The binder covered a largely basic surface of an ArsR family DNA-binding transcriptional regulator from Nonomuraea, made up of a helical face, the neighbouring strands and loop, and the N-terminal tail.

Target sequence: MRVLPHPATEDIQLTEVLRALSDPVRLAIVHKLAEQAEMTCSAAGWDLGVHKSTVSHHYRTLREAGVILSKQDGRKIYLSLRWDDLETRFPGVLGSVLSAARASVPSVSAEAPDPRHHSHPTSRP

Starting design, a 75-residue minibinder: GNLSRREIDRIAEEGYEEYLEAVRNGLADEPLDDEENPDFDFLMFLAVHFGDEYPDMDMEDIEDIARAVIRIARR

Here is the predicted structure of the unmutated complex.
């Protein structure tokens, strides 16, 4: 199991998190990861309406900002939200952003399946 | 690994072309110079590009593809 470098929780900066979330594709990725606790990188990038090179670039931006964690096992590369870390640093911020984003974009739910389901704290407006 | 050598080489040719285009568009800058330890963001790039088409592809296959791309880039 290998986890890619990302900022330590105490080094996560609010402005970098907000910058990372200020793109509609990155926000869609984060929303998918809020619905599906952990996804392969190919599943998280499915059907985003952009070129795959853009998707992998967005993953790096999100990881470096401290929003997602990337890890590999012997099979796949997996992505997940650093939800508990972000709540420790900025209570309520991620949930409010996701709630506001769903109010303005109605159609994201019920799409591509994911091998894992799990509860997430703020999935629906 | 679940892919044959022929599949690895075909994917590597396509992956190199896709990577060069991504670099031209400012969407990638991972170094292709360490065959023994390919950059993980480059491995991510390959996984994103080919993971849907090759659902049985594992990390060993992705690493083999990356090494093949690095060899292509050296010529």
């Amino acid at each position: 199991m290998r986890v890619l470098p990302h900022p330590a929780t105490e080094d996560i900066q609010l402005t970098e998190v907000l910058r990372a979330l200020s793109d509609p594709v990155r926000l869609a990725i984060v929303h998918k990861l809020a619905e599906q606790a952990e996804m392969t990188c190919s599943a998280a990038g499915w059907d985003l309406g952009v070129h795959k090179s853009t998707v992998s670039h967005h993953y790096r931006t999100l990881r470096e900002a401290g929003v997602i964690l990337s890890k590999q096992d012997g099979r796949k590369i997996y992505l997940s939200l650093r939800w508990d870390d972000l709540e420790t640093r900025f209570p309520g911020v991620l949930g409010s952003v996701l709630s506001a984003a769903r109010a303005s974009v109605p159609s994201v739910s019920a799409e591509a399946p994911d091998p894992r389901h799990h509860s997430h704290p703020t999935s629906r407006p | 690994g679940n892919l044959s050598r022929r599949e690895i080489d075909r994917i590597a040719e396509e992956g190199y072309e896709e990577y060069l285009e991504a670099v031209r568009n400012g969407l990638a800058d991972e170094p292709l110079d360490d065959e023994e330890n390919p950059d993980f963001d480059f491995l991510m790039f390959l996984a994103v590009h080919f993971g849907d088409e090759y659902p049985d592809m594992d990390m060993e296959d992705i690493e083999d593809i990356a090494r093949a791309v690095i060899r292509i880039a050296r010529r």

All structures and binding outcomes here came from calculation, and none was measured experimentally.

The binder's second helix, which bore Phe40, Asp41, Met44, Phe45, Val48, His49 and Asp52, lay against the target helix running from Lys52 to Arg63. Binder Met59, in the third helix, met the target's strands and loop between Gln72 and Ile77. Each trial changed the best binder so far, the template, and was judged against it.

## Trial 1: position 48

Val48→Met was predicted to bind much more weakly. Methionine touched the same target residues as valine (Cys41, Lys52, Val55, Ser56 and Tyr59), but neighbouring binder His49 stopped packing against target Lys52 and Ser53. The longer side chain probably fitted this site poorly.

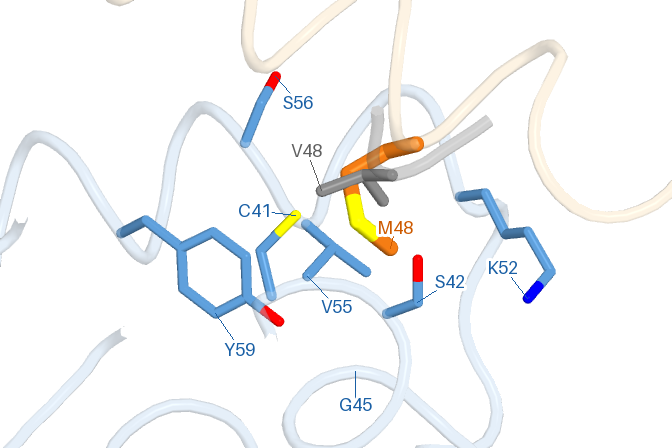
Val48→Met, with the old side chain gray, the new one orange, and target residues including Cys41, Val55 and Tyr59 blue. Dashes in these pictures mark polar contacts in a single prediction; only those that persist from model to model count as bonds in the text.

## Trial 2: positions 44 and 59

With Met44→Phe/Met59→Phe, computed binding went down sharply. Phe44 kept its predecessor's target partners and added Leu4, Ser70 and Leu79, whereas Phe59 lost packing against target Gly74, Arg75 and Lys76. Binder Asp41 also stopped resting on target Arg60. Rigid rings may adapt less well than flexible methionines, though either change could be responsible.

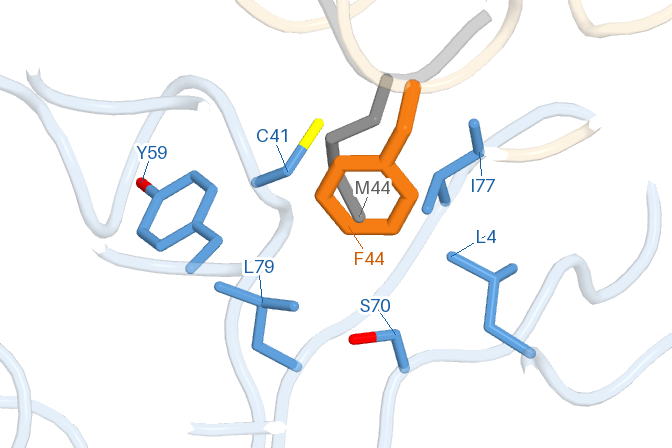
Met44→Phe among target Leu4, Cys41, Tyr59, Ser70, Ile77 and Leu79.

## Trial 3: position 45

Phe45→Asn was strongly disfavored by the calculation. The ring had lain across target Ser53 and Ser56, and the variant could not be placed reliably. Small serines leave a helix surface accessible to a flat ring, and a short polar amide presumably covers it poorly.

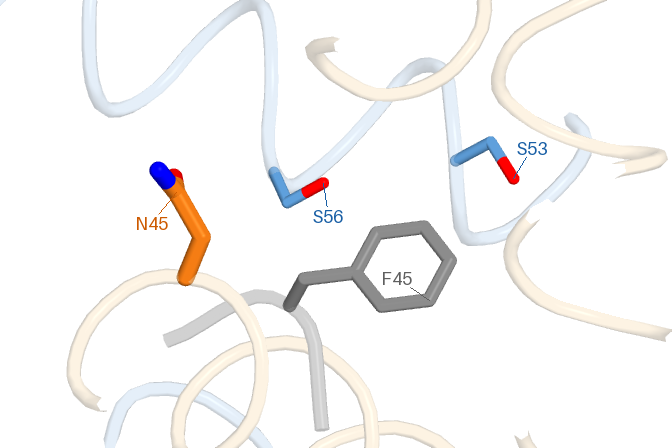
Phe45→Asn, laid onto the template's pose, beside target Ser53 and Ser56.

## Trial 4: positions 45 and 59

Predicted binding was far weaker for Phe45→Ala/Met59→Glu. Alanine removed the ring over the target's serines, while glutamate put a charge where methionine had nestled against target Gln72 and Gly74 through Ile77. Either could have cost nonpolar contact, but no dependable pose emerged to show it.

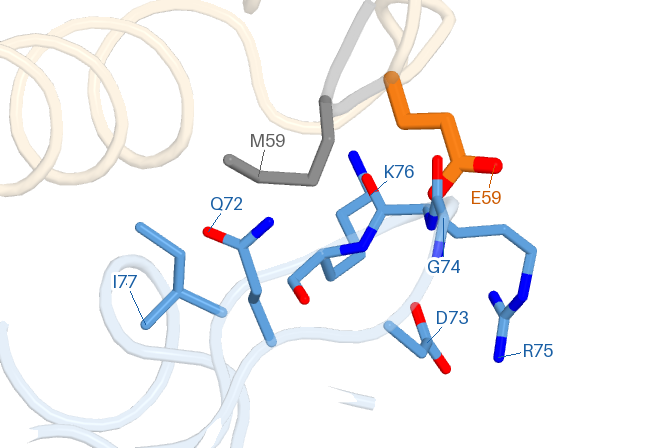
Met59→Glu, superimposed on the template's pose, with target Gln72 through Ile77.

## Trial 5: position 48

Val48→Phe was predicted to bind more weakly, though the drop was smaller than with methionine. The ring reached target Leu79 and left Lys52, and binder Ala47 met target Cys41. However, binder Met44, Phe45 and Met59 lost contact with target Tyr59, Ser53 and Gly74, respectively, suggesting that the bulk displaced other side chains.

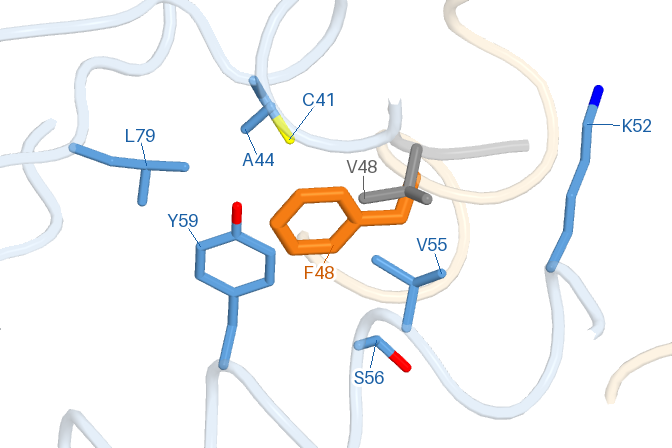
Val48→Phe with target Cys41, Lys52, Val55, Tyr59 and Leu79.

## Trial 6: positions 45 and 60

Phe45→Tyr/Glu60→Leu was predicted to be strongly deleterious. Binder Glu60, in the third helix, had only grazed target Gly74, and the variant's placement was too uncertain to read new contacts. The tyrosine hydroxyl may be hard to accommodate beside target Ser53 and Ser56, but its effect was not isolated.

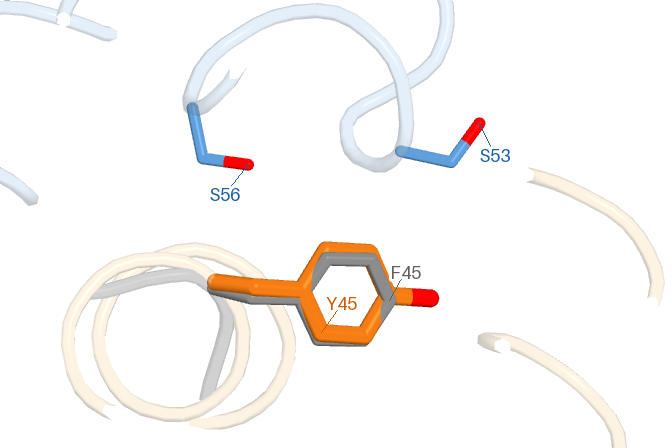
Phe45→Tyr next to target Ser53 and Ser56.

## Trial 7: positions 44 and 45

Computed binding fell steeply with Met44→Leu/Phe45→Trp. Leu44 preserved the contacts with target Cys41, Tyr59 and Ile77, while Trp45 kept target Ser56 but lost Ser53. Binder Leu27 also came away from target Ser53 and His57, and binder Val48 from target Lys52. The larger indole may have crowded its surroundings, although the branched leucine could also have contributed.

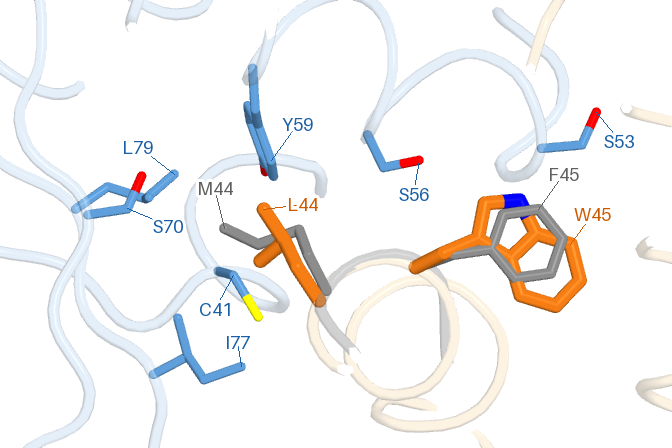
Met44→Leu/Phe45→Trp with target Cys41, Ser53, Ser56, Tyr59 and Ile77.

## Trial 8: position 54

Tyr54→Phe was predicted to be neutral, and the starting design remained the template. This binder loop residue made no lasting target contact with or without its hydroxyl, consistent with the lack of effect.

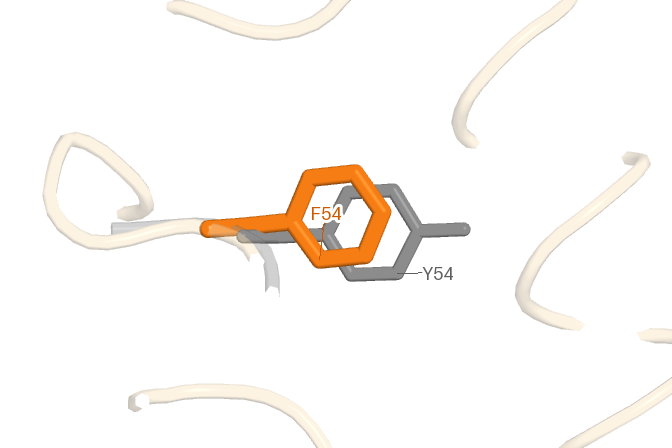
Tyr54→Phe, with no target residue near enough to be drawn.

## Trial 9: position 40

Phe40→Asp was predicted to bind more tightly, and the variant became the template. Phenylalanine had touched target Arg2, Leu4, Gln72 and Ile77. Aspartate gave up Gln72 and Ile77, stayed against Leu4 and formed a salt bridge with Arg2. Beside the target's N-terminal tail, a complementary charge was apparently worth more than broader packing.

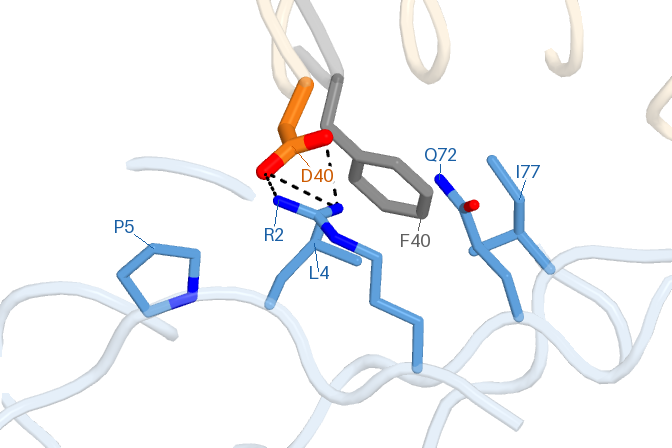
Phe40→Asp near target Arg2, Leu4, Gln72 and Ile77.

## Trial 10: position 27

Leu27→Asp made predicted binding much weaker. This loop leucine had leaned on target Ser53 and His57. Aspartate hydrogen-bonded to target Ser53 and Thr54 but left His57, and binder His49 lost its packing against Ser53. The new bonds probably did not repay the cost of desolvating a carboxylate and uncovering the target histidine.

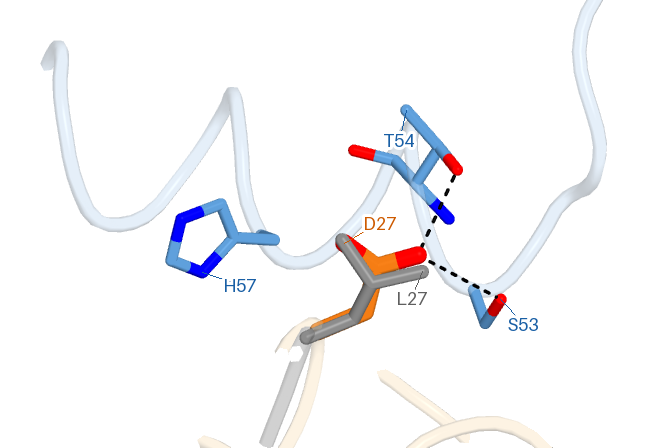
Leu27→Asp beside target Ser53, Thr54 and His57.

## Trial 11: position 49

The calculation strongly disfavored His49→Asn. Asparagine still touched target Lys52 but lost the backbone hydrogen bond to it and the packing against target Ser53. Binder Leu27 shifted from target Ser53 to Thr54, binder Val48 left Lys52, and binder Met59 lost a main-chain hydrogen bond with target Gly74. The imidazole may help seat the whole helix.

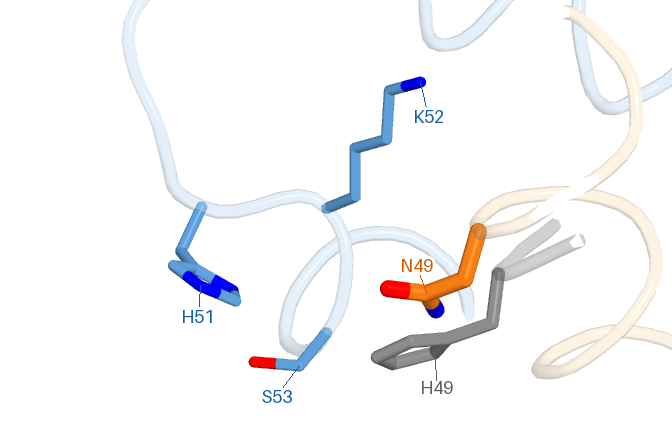
His49→Asn with target His51, Lys52 and Ser53.

## Trial 12: positions 49 and 59

His49→Ile/Met59→Phe was predicted to bind far more weakly. Ile49 stayed against target Lys52 and Ser53 but lacked the backbone hydrogen bond. Phe59 lost packing against target Gly74 and Lys76, along with the main-chain bond to Gly74, while binder Leu27 gained target Thr54. As in trial 2, phenylalanine seemed to follow the target loop less closely, but it was again paired with another change.

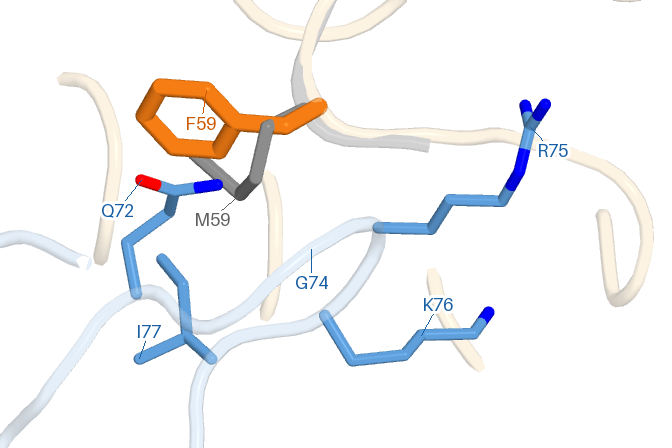
Met59→Phe against target Gln72, Gly74, Arg75, Lys76 and Ile77.

## Trial 13: positions 40 and 56

Computed binding went down markedly with Asp40→Phe/Asp56→Gly. Phe40 recovered its original contacts at the expense of the salt bridge to target Arg2, and binder Met59 lost its main-chain bond to target Gly74. Undoing trial 9 probably explains part of the drop. Binder position 56 had no stable target contact before or after, though glycine may have loosened its loop.

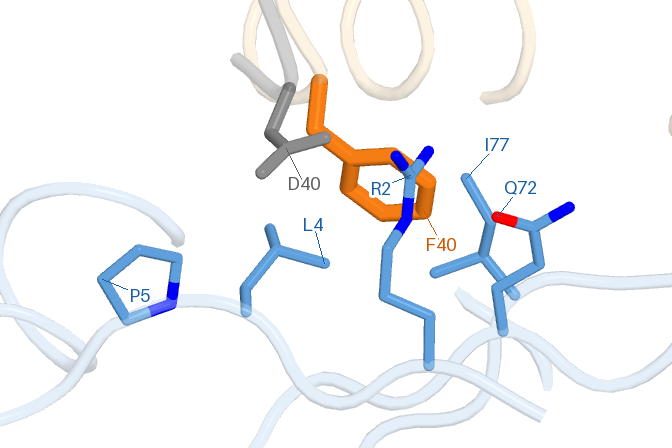
Asp40→Phe near target Arg2, Leu4, Gln72 and Ile77.

## Trial 14: positions 27 and 41

Leu27→Tyr/Asp41→Gln was predicted to be beneficial, and both changes joined Asp40 in the template. Tyr27 kept contact with target His57 and exchanged Ser53 for Thr54. Asp41 had formed salt bridges with target Arg60 and Arg63 but sat near the like charge of target Glu64. Gln41 still rested on Arg60 and hydrogen-bonded to Arg63 and the backbone of target Ser56.

Binder Met44 also gained target Ser56, while binder Val48 and His49 released target Lys52 and Ser53, respectively, so those contacts appear dispensable. Relief of repulsion, aromatic packing against the histidine, or both could explain the gain.

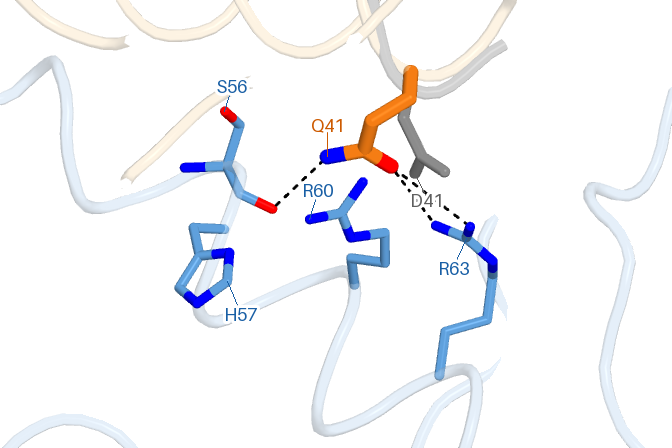
Asp41→Gln with target Ser56, His57, Arg60 and Arg63.

## Trial 15: position 48

Predicted binding was much weaker with Val48→Gln. Valine had sat against target Cys41, Val55 and Tyr59, and the variant yielded no trustworthy pose. A longer, polar side chain presumably suits this nonpolar patch badly. With methionine and phenylalanine also disfavored, compact shape seems to matter as well.

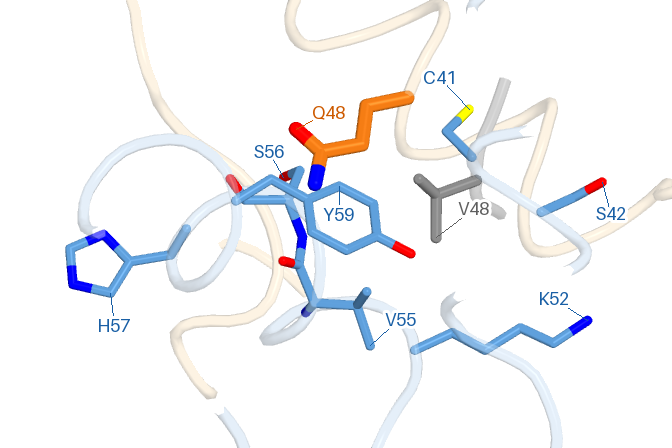
Val48→Gln, laid onto the template's pose, among target Cys41, Val55, Ser56 and Tyr59.

## Trial 16: positions 26 and 45

Gly26→Ser/Phe45→Tyr was heavily disfavored by the calculation. In the template, loop residue Gly26 had brushed target His57 and Phe45 had covered target Ser53, but the variant's binding mode was unresolved. Tyr45 was shared with trial 6, making it the likelier cause, although replacing glycine could have strained the loop.

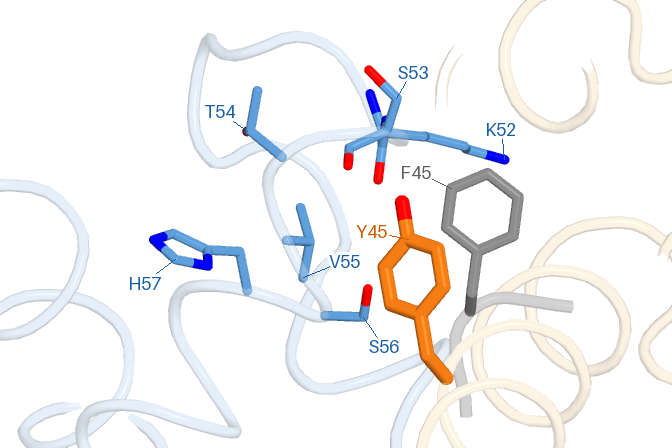
Phe45→Tyr alongside target Lys52 through His57.

## Trial 17: positions 30 and 56

Glu30→Met/Asp56→Thr left computed binding essentially unchanged and was not carried forward. Met30 lost the salt bridge to target Arg60, and Thr56 lost a marginal contact with target Lys76. Both binder loop positions seem tolerant, perhaps because binder Asp29 also paired with Arg60 and Asp56 contributed little.

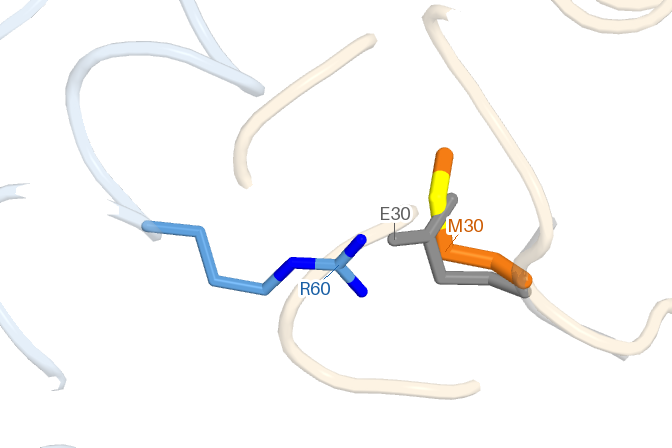
Glu30→Met near target Arg60.

## The best design and what the target wants

The best design came from trial 14 and carried Leu27→Tyr/Phe40→Asp/Asp41→Gln. It was predicted to bind much more tightly than the starting design, with a confidently modelled interface.

Final sequence: GNLSRREIDRIAEEGYEEYLEAVRNGYADEPLDDEENPDDQFLMFLAVHFGDEYPDMDMEDIEDIARAVIRIARR

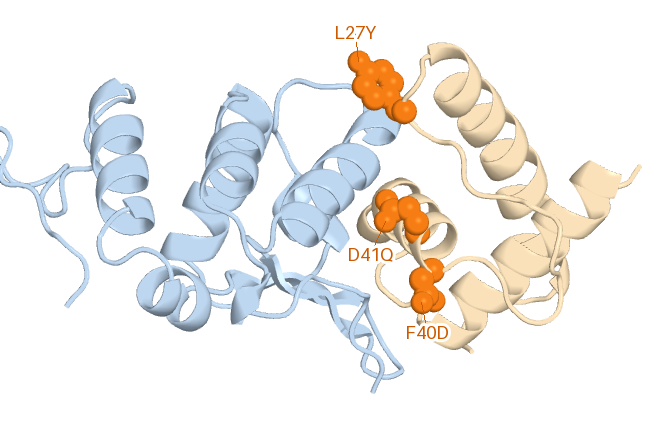
The final complex, with the target pale blue, the binder pale orange, and the side chains changed by Leu27→Tyr/Phe40→Asp/Asp41→Gln as orange spheres.

At the centre of the interface, the predictions favor a close fit: compact, nonpolar binder Val48 against target Cys41, Val55 and Tyr59, binder Phe45 over target Ser53, and binder His49 beside target Lys52. They also support flexible methionines at binder positions 44 and 59, against target Tyr59 and the Gly74 to Lys76 loop respectively, although neither was changed alone.

Around this core, they favor an acid at binder position 40 to pair with target Arg2. They also favor the combination of an aromatic residue at binder position 27, against target His57, and a neutral amide at binder position 41, bonded to target Ser56 and Arg63.

The calculations argue against larger side chains at binder position 48, replacing the rings at 45 or 49, and aspartate at 27. Although this surface is basic, an acidic side chain appears to help only where it meets a positive partner without a like charge nearby.